# An antibody Fv against a bacterial DUF1573 domain

The surface covered by this antibody combined a stretch of β-sheet bearing exposed hydrophobic side chains with a neighbouring loop and helix. The target was a bacterial DUF1573 domain-containing protein. All structures and binding effects described here were predicted by computation, and none is an experimental finding.

Target sequence: MTQFSQAVVAWGNPDFKAAVKCDIEQLSVNELPLQQGLRNGSVALDDDIQAMILNVQESDTSIRVKAGIFYKSIIAGCSCADDPTPVDEVDEHCEVQININKASGEATITLLQD

Starting Fv: VH: EVQLVESGGGLVQPGGSLRLSCAASGFDIDDNLIHWVRQAPGKGLEWLGEIADRFNYRDYADSVKGRFTISADTSKNTAYLQMNSLRAEDTAVYYCARETQKPPYGTLDYWGQGTLVTVSS VL: DIQMTQSPSSLSASVGDRVTITCRASQDIGYGLAWYQQKPGKAPKLLIYSASNLASGVPSRFSGSGSGTDFTLTISSLQPEDFATYYCQQSNSDTWTFGQGTKVEIK

Backbone model:
């Protein structure tokens, strides 16, 4: 379970959207479904993630956040010894839904397919 | 300089249609949410909806769902409000506004000057 | 949708008066509330975000307070340029809503 510690602490505080954005931007390909969200490249990168908070919705026990994720990928292929061309990054974006447990800060992250 | 300019307002008959434009400069609409807000003469502000076009995200107020559609053309850095089945109560000044992903969050920090739509026989 | 109810709908005040405007949300919105000022013929201008934070360039006589469902905008000493209509706005749901407005007029 991915931990959204800053977002949970900020719930009921003025800077909730900033806190959740910060939590998202510190995640990796192990925590975000970036590989599943690819549109252009074949291998997702997680070293330059930027999040856009689309909406926030509260329920009794959880907080639902929809976010757009900007990230990079590469087109991985055979890295043959006789053509060691540097791999160019391409832009990617996907959208996710994040359900954060208000009590624990544990979250589930789901890729949105629209 | 950040700027939003609405256009396309005018006189239209009940049941008619009209498309408003919101041209943005000084920022990329792909990096922001664009909102539409209207104000009937002598009345308060009414939020109509929002768009984040890159993520195929749109949301609408209940009062206009099914009649109004928000879209964007990122190559022109412009958002649109398509209004169908117009009614007299849709007479208002229509604003577009930006919601940034920087402080102050959850707010409309830049507004256009508005365009007047009059729905009258 | 979350309904936002402002009180009063209008008020008359003199320069130098302390003015208090309230906004009530139909459900808990945490700190997800902004205040806007609008003068006739102009677009609204952001005053307060996240219930209590002053936007850039806003004079310190403006203050906001509250959380959850009950919020207050206070003008500690009303100035001539403060005669305007004030709106609260919630951003803590799928859809945003504004209060109906409070018109502050010269007494």

Binder residues are marked HC (heavy chain) or LC (light chain), and unmarked residues belong to the target. Numbering runs sequentially along each chain, without an antibody numbering scheme. Each design was made from, and compared with, the best so far, called the reference.

At the start, HC L33, HC F55 and HC Y57 covered the sheet around L54, while CDR-H3 reached the helix at K17.

## CDR-H3 and the helix

The first design combined HC E99->D, HC Y105->F and LC Y31->L. The glutamate had formed a salt bridge with K17, the HC tyrosine had rested on K17 and A18, and the LC tyrosine on G12, N13 and P14. The modelled interaction got weaker. HC F105 added K21 to its contacts, but the shorter aspartate lost the salt bridge and the leucine only grazed N13, losses that probably outweighed the gain.

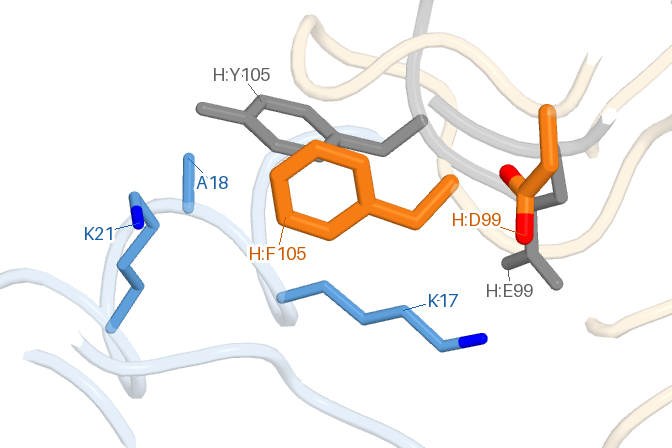
HC Y105->F and HC E99->D near K17, A18 and K21, with old side chains in gray, new ones in orange and target residues in blue. Dashes in these pictures mark polar contacts in a single prediction; only those that persist from model to model count as bonds in the text.

HC Y105, on the helix, was changed again in a design joining HC Y105->L with HC N56->D and HC K102->A. The asparagine had brushed D114, and the lysine had no steady partner. The modelled interaction became much stronger, and this design became the reference. The pose shifted: HC L105 lay against W11 and V56, HC P104 met W11 and F16, and HC D56 hydrogen-bonded to H93. Smaller CDR-H3 side chains may have allowed the loop to reseat, though no substitution could be credited alone.

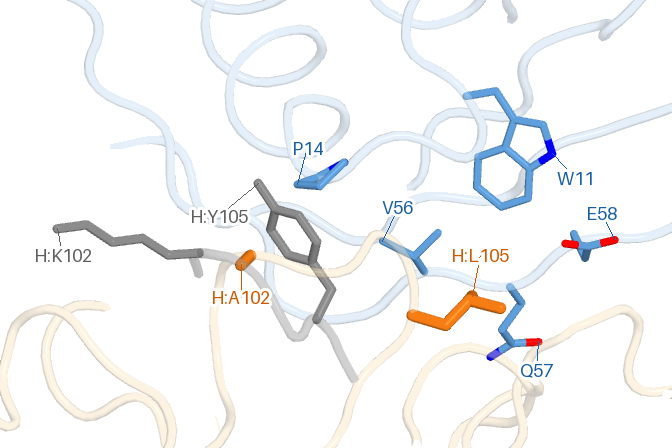
HC Y105->L and HC K102->A near W11, P14 and V56, with the old binder laid onto the new pose.

## CDR-H2 and the sheet

HC A52->S and HC A102->V enlarged two alanines, the first lightly touching M52 and L54, the second N13 and P14. A weaker modelled interaction followed. The serine gained nothing, the valine made no steady contact, and HC D56 lost its packing against H93. A hydroxyl may have been poorly suited to such hydrophobic neighbours.

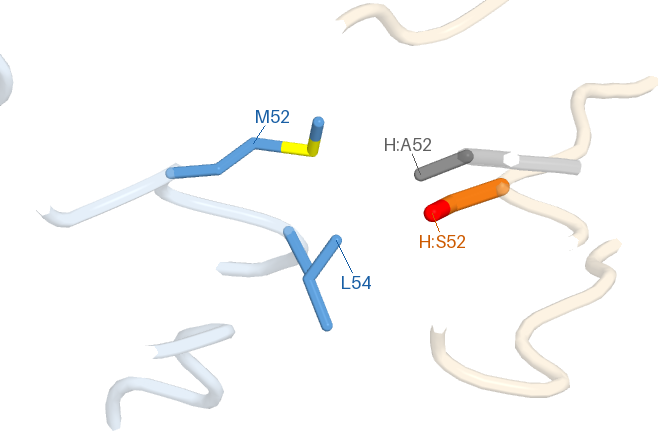
HC A52->S beside M52 and L54.

Next came HC Y57->H, at a ring lying against L54, K66 and E95, and HC T107->A, at a residue with no lasting target contact. The modelled interaction strengthened, and both were carried forward. The histidine kept the L54 contact and hydrogen-bonded to E95, plausibly suiting a boundary between hydrophobic and acidic surface. HC Q101 also settled onto M52 and I53 and bonded to the I53 backbone, while CDR-H3 gave up its packing on W11 and F16.

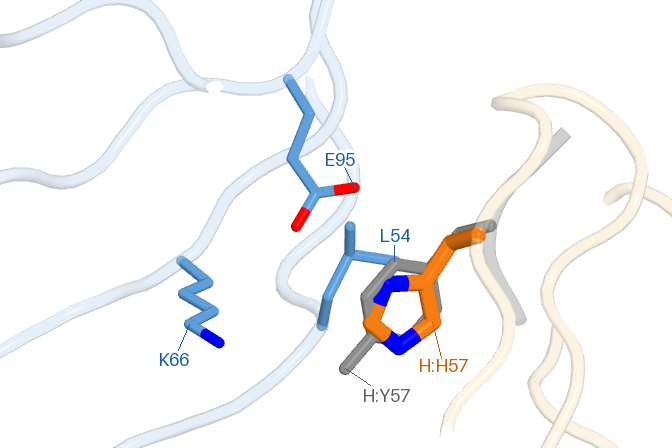
HC Y57->H among L54, K66 and E95.

## CDR-L3 and the strand from N55 to E58

HC L105->A trimmed the leucine now resting on K17 and V56, and LC S93->F replaced a serine linked to N55 by a backbone hydrogen bond. Together they weakened the modelled interaction. The N55 bond survived, but the alanine scarcely reached K17, and HC T100 lost a backbone bond to that lysine. Reduced hydrophobic packing was a likely contributor.

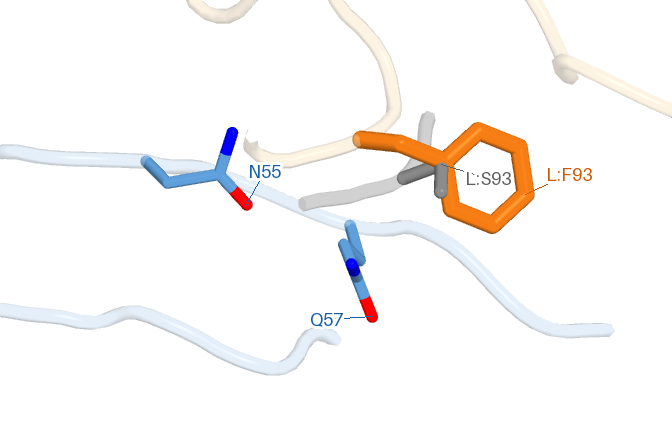
LC S93->F near N55 and Q57.

Another design paired HC E50->S with LC N92->Y. The glutamate had only skimmed L54, whereas the asparagine had packed against Q57 and bonded to the E58 backbone. The modelled interaction got much weaker. The serine made no steady contact. The tyrosine engaged Q57 but not E58, and bonds to H93 and K17 disappeared too, suggesting that the disturbance spread across the interface.

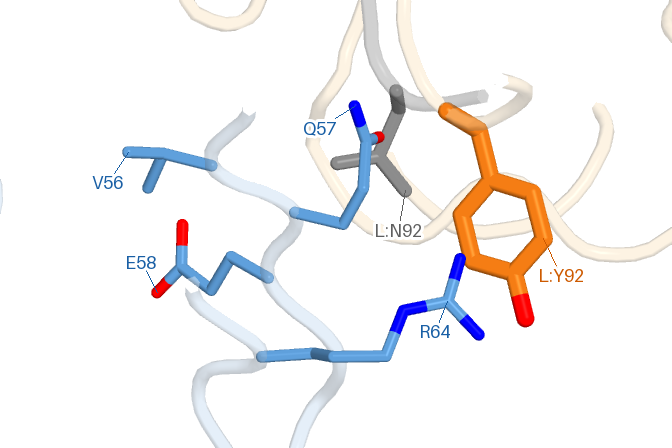
LC N92->Y near V56, Q57, E58 and R64.

LC N92->T changed that E58-bound asparagine again, alongside HC L105->Q at the contact with K17 and V56. Here too the modelled interaction weakened sharply. The threonine made a backbone bond with N55 in place of the E58 bond, and the glutamine kept K17 but lost V56. Presumably threonine could not reproduce the amide's geometry, and a polar side chain made a poor partner for valine.

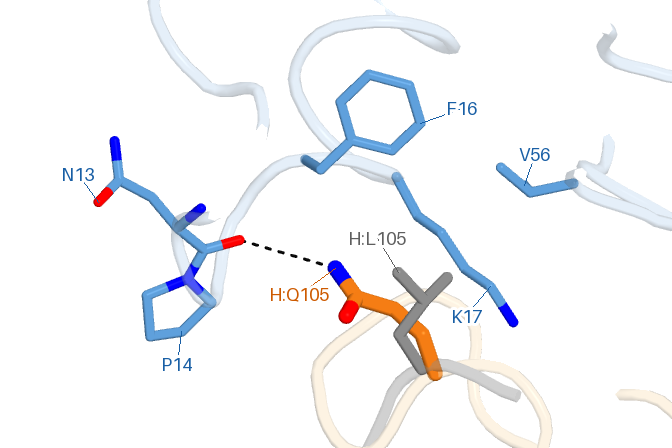
HC L105->Q near P14, F16, K17 and V56.

## The patch around F70, and CDR-L1

HC F55->T removed a ring spanning M52, G68, I69, F70 and H93, while HC Q101->M removed the amide bonded to the I53 backbone. The modelled interaction was far weaker. No reliable pose emerged, so contacts offered no explanation, although methionine could not have supplied the same hydrogen bond.

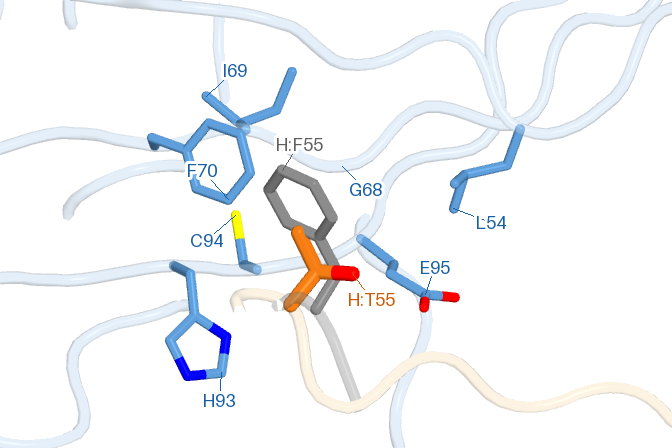
HC F55->T near L54, G68, F70 and H93.

The same broadly packed ring was removed by HC F55->G, together with LC Y31->S at a tyrosine then held to E58 by a backbone bond. This gave a stronger modelled interaction and a new reference. The serine kept that bond and added another to E58, as a short hydroxyl donor could. The glycine only grazed F70 and H93, but HC A52 now packed against M52. The ring was evidently dispensable in this combination, perhaps because glycine let the loop settle.

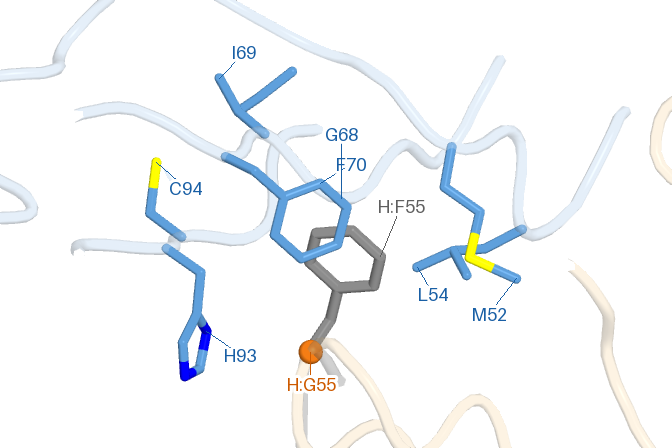
HC F55->G near M52, L54, F70 and H93.

HC G55->Q and HC N32->F added bulk where the glycine had skimmed F70 and H93 and the asparagine M52. The modelled interaction weakened greatly. The phenylalanine gained nothing, while the glutamine covered M52, L54, G68 and F70. HC E99 regained its salt bridge, but the bond to E95 and two backbone bonds to K17 were lost. Covering a hydrophobic patch with an amide may have been costly.

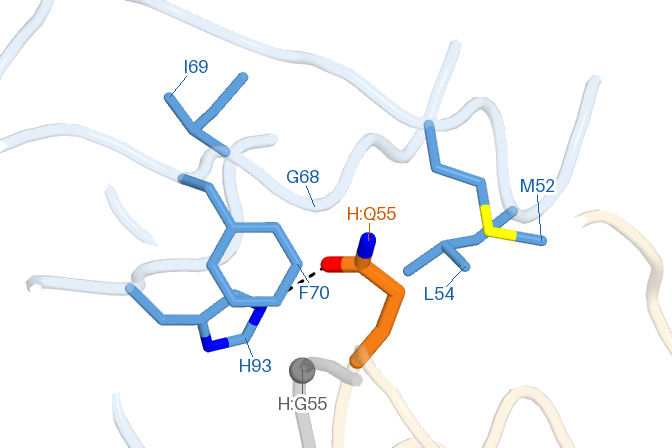
HC G55->Q near M52, L54, G68 and F70.

Charges changed with HC N32->K, HC R54->D and LC S31->K. The asparagine had grazed M52, the arginine had bonded to Q50 and leaned on F70, and the serine had bonded to E58. The result was a much weaker modelled interaction. HC K32 gained nothing, the aspartate lost both partners, and LC K31 kept only the backbone bond, forming no salt bridge with E58. A new bridge from HC D59 to K66 apparently could not compensate.

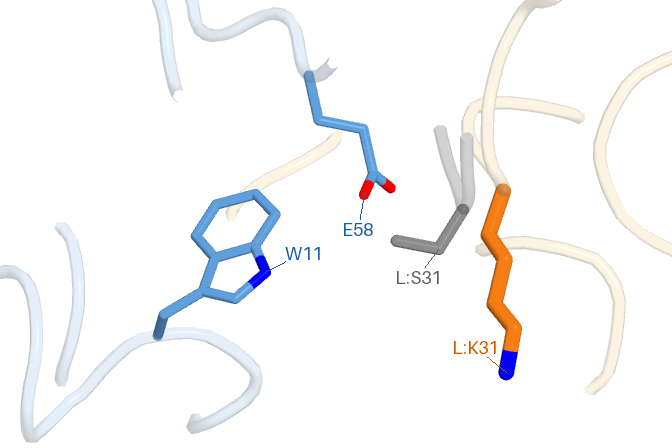
LC S31->K near W11 and E58.

## Across the sheet and its margins

HC H57->N, HC Q101->R and LC D94->Y replaced the partners of E95, of the I53 backbone, and of Q57 and K66, respectively. The modelled interaction became far weaker. Without a dependable pose the cause remained open, though tyrosine could not have preserved the aspartate's salt bridge to K66.

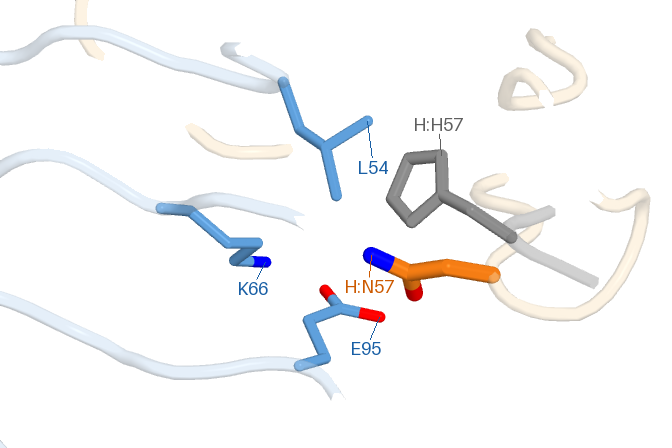
HC H57->N near L54, K66 and E95, with the variant laid onto the earlier pose.

HC G55->A added a methyl group beside F70 and H93, and HC T100->S removed one from a residue with a backbone bond to K17. The modelled interaction was essentially unchanged, and the reference stayed. The alanine packed against L54 and F70, and the serine kept the bond, which likely needed no particular side chain.

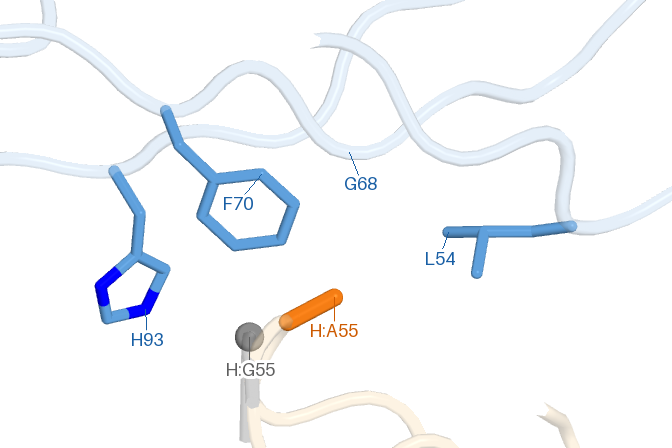
HC G55->A near L54, G68, F70 and H93.

LC S31->G and LC N92->L changed two partners of E58, accompanied by LC Y49->I at a framework residue brushing P14. The modelled interaction got much weaker. The pose was too uncertain to interpret, but neither glycine nor leucine could offer E58 a side-chain hydrogen bond.

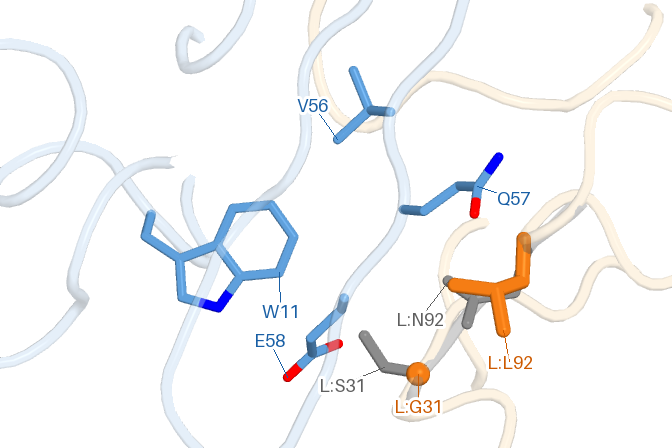
LC N92->L and LC S31->G near V56, Q57 and E58, with the variant laid onto the earlier pose.

HC Q101->W replaced the glutamine seated on M52 and I53, and LC Y49->L the tyrosine near P14. This pair made the modelled interaction weaker. The leucine had no steady contact, and the tryptophan lay against K17 and A18, probably too bulky for the glutamine's site. Renewed packing on W11 and F16 and the HC E99 salt bridge did not offset the losses, which included the I53 bond.

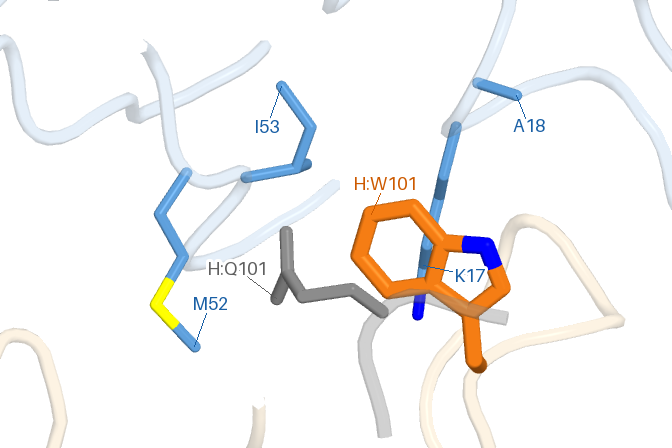
HC Q101->W near K17, A18, M52 and I53.

## The whole interface

The best design carried HC F55->G, HC N56->D, HC Y57->H, HC K102->A, HC Y105->L, HC T107->A and LC Y31->S. Its modelled interaction was much stronger than that of the starting Fv, and its interface was predicted with confidence.

Final Fv: VH: EVQLVESGGGLVQPGGSLRLSCAASGFDIDDNLIHWVRQAPGKGLEWLGEIADRGDHRDYADSVKGRFTISADTSKNTAYLQMNSLRAEDTAVYYCARETQAPPLGALDYWGQGTLVTVSS VL: DIQMTQSPSSLSASVGDRVTITCRASQDIGSGLAWYQQKPGKAPKLLIYSASNLASGVPSRFSGSGSGTDFTLTISSLQPEDFATYYCQQSNSDTWTFGQGTKVEIK

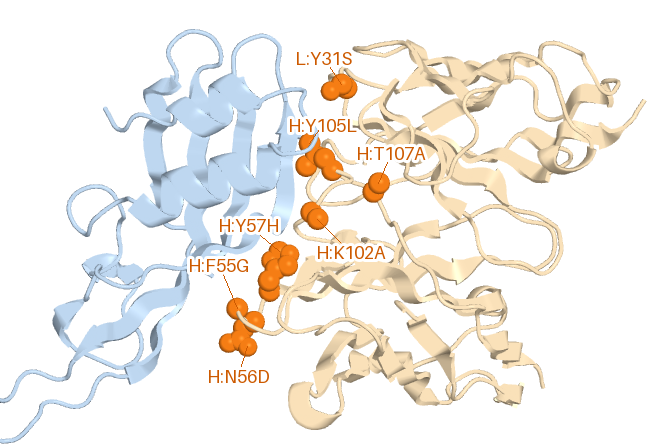
The final complex, with the target in pale blue, the binder in pale orange and side chains that differ from the start as orange spheres.

Because substitutions came in groups, preferences at single positions remained inferences. The predictions favored hydrophobic cover of M52 and L54 by HC L33 and HC A52, and a leucine at HC 105 reaching K17 and V56. Around this core they favored well-placed polar groups: HC R54 for Q50, HC D56 for H93, HC H57 for E95, HC Q101 for the I53 backbone, LC S31 and LC N92 for E58, and LC D94 for Q57 and K66. K17 was held through CDR-H3 backbone bonds, with no need for the HC E99 salt bridge.

At HC 55 the predictions favored glycine or alanine and argued against polar threonine or glutamine. They also discouraged replacing HC Q101 or LC N92, since every design that did so had a weaker modelled interaction, and trading the surrounding hydrogen bonds for extra bulk.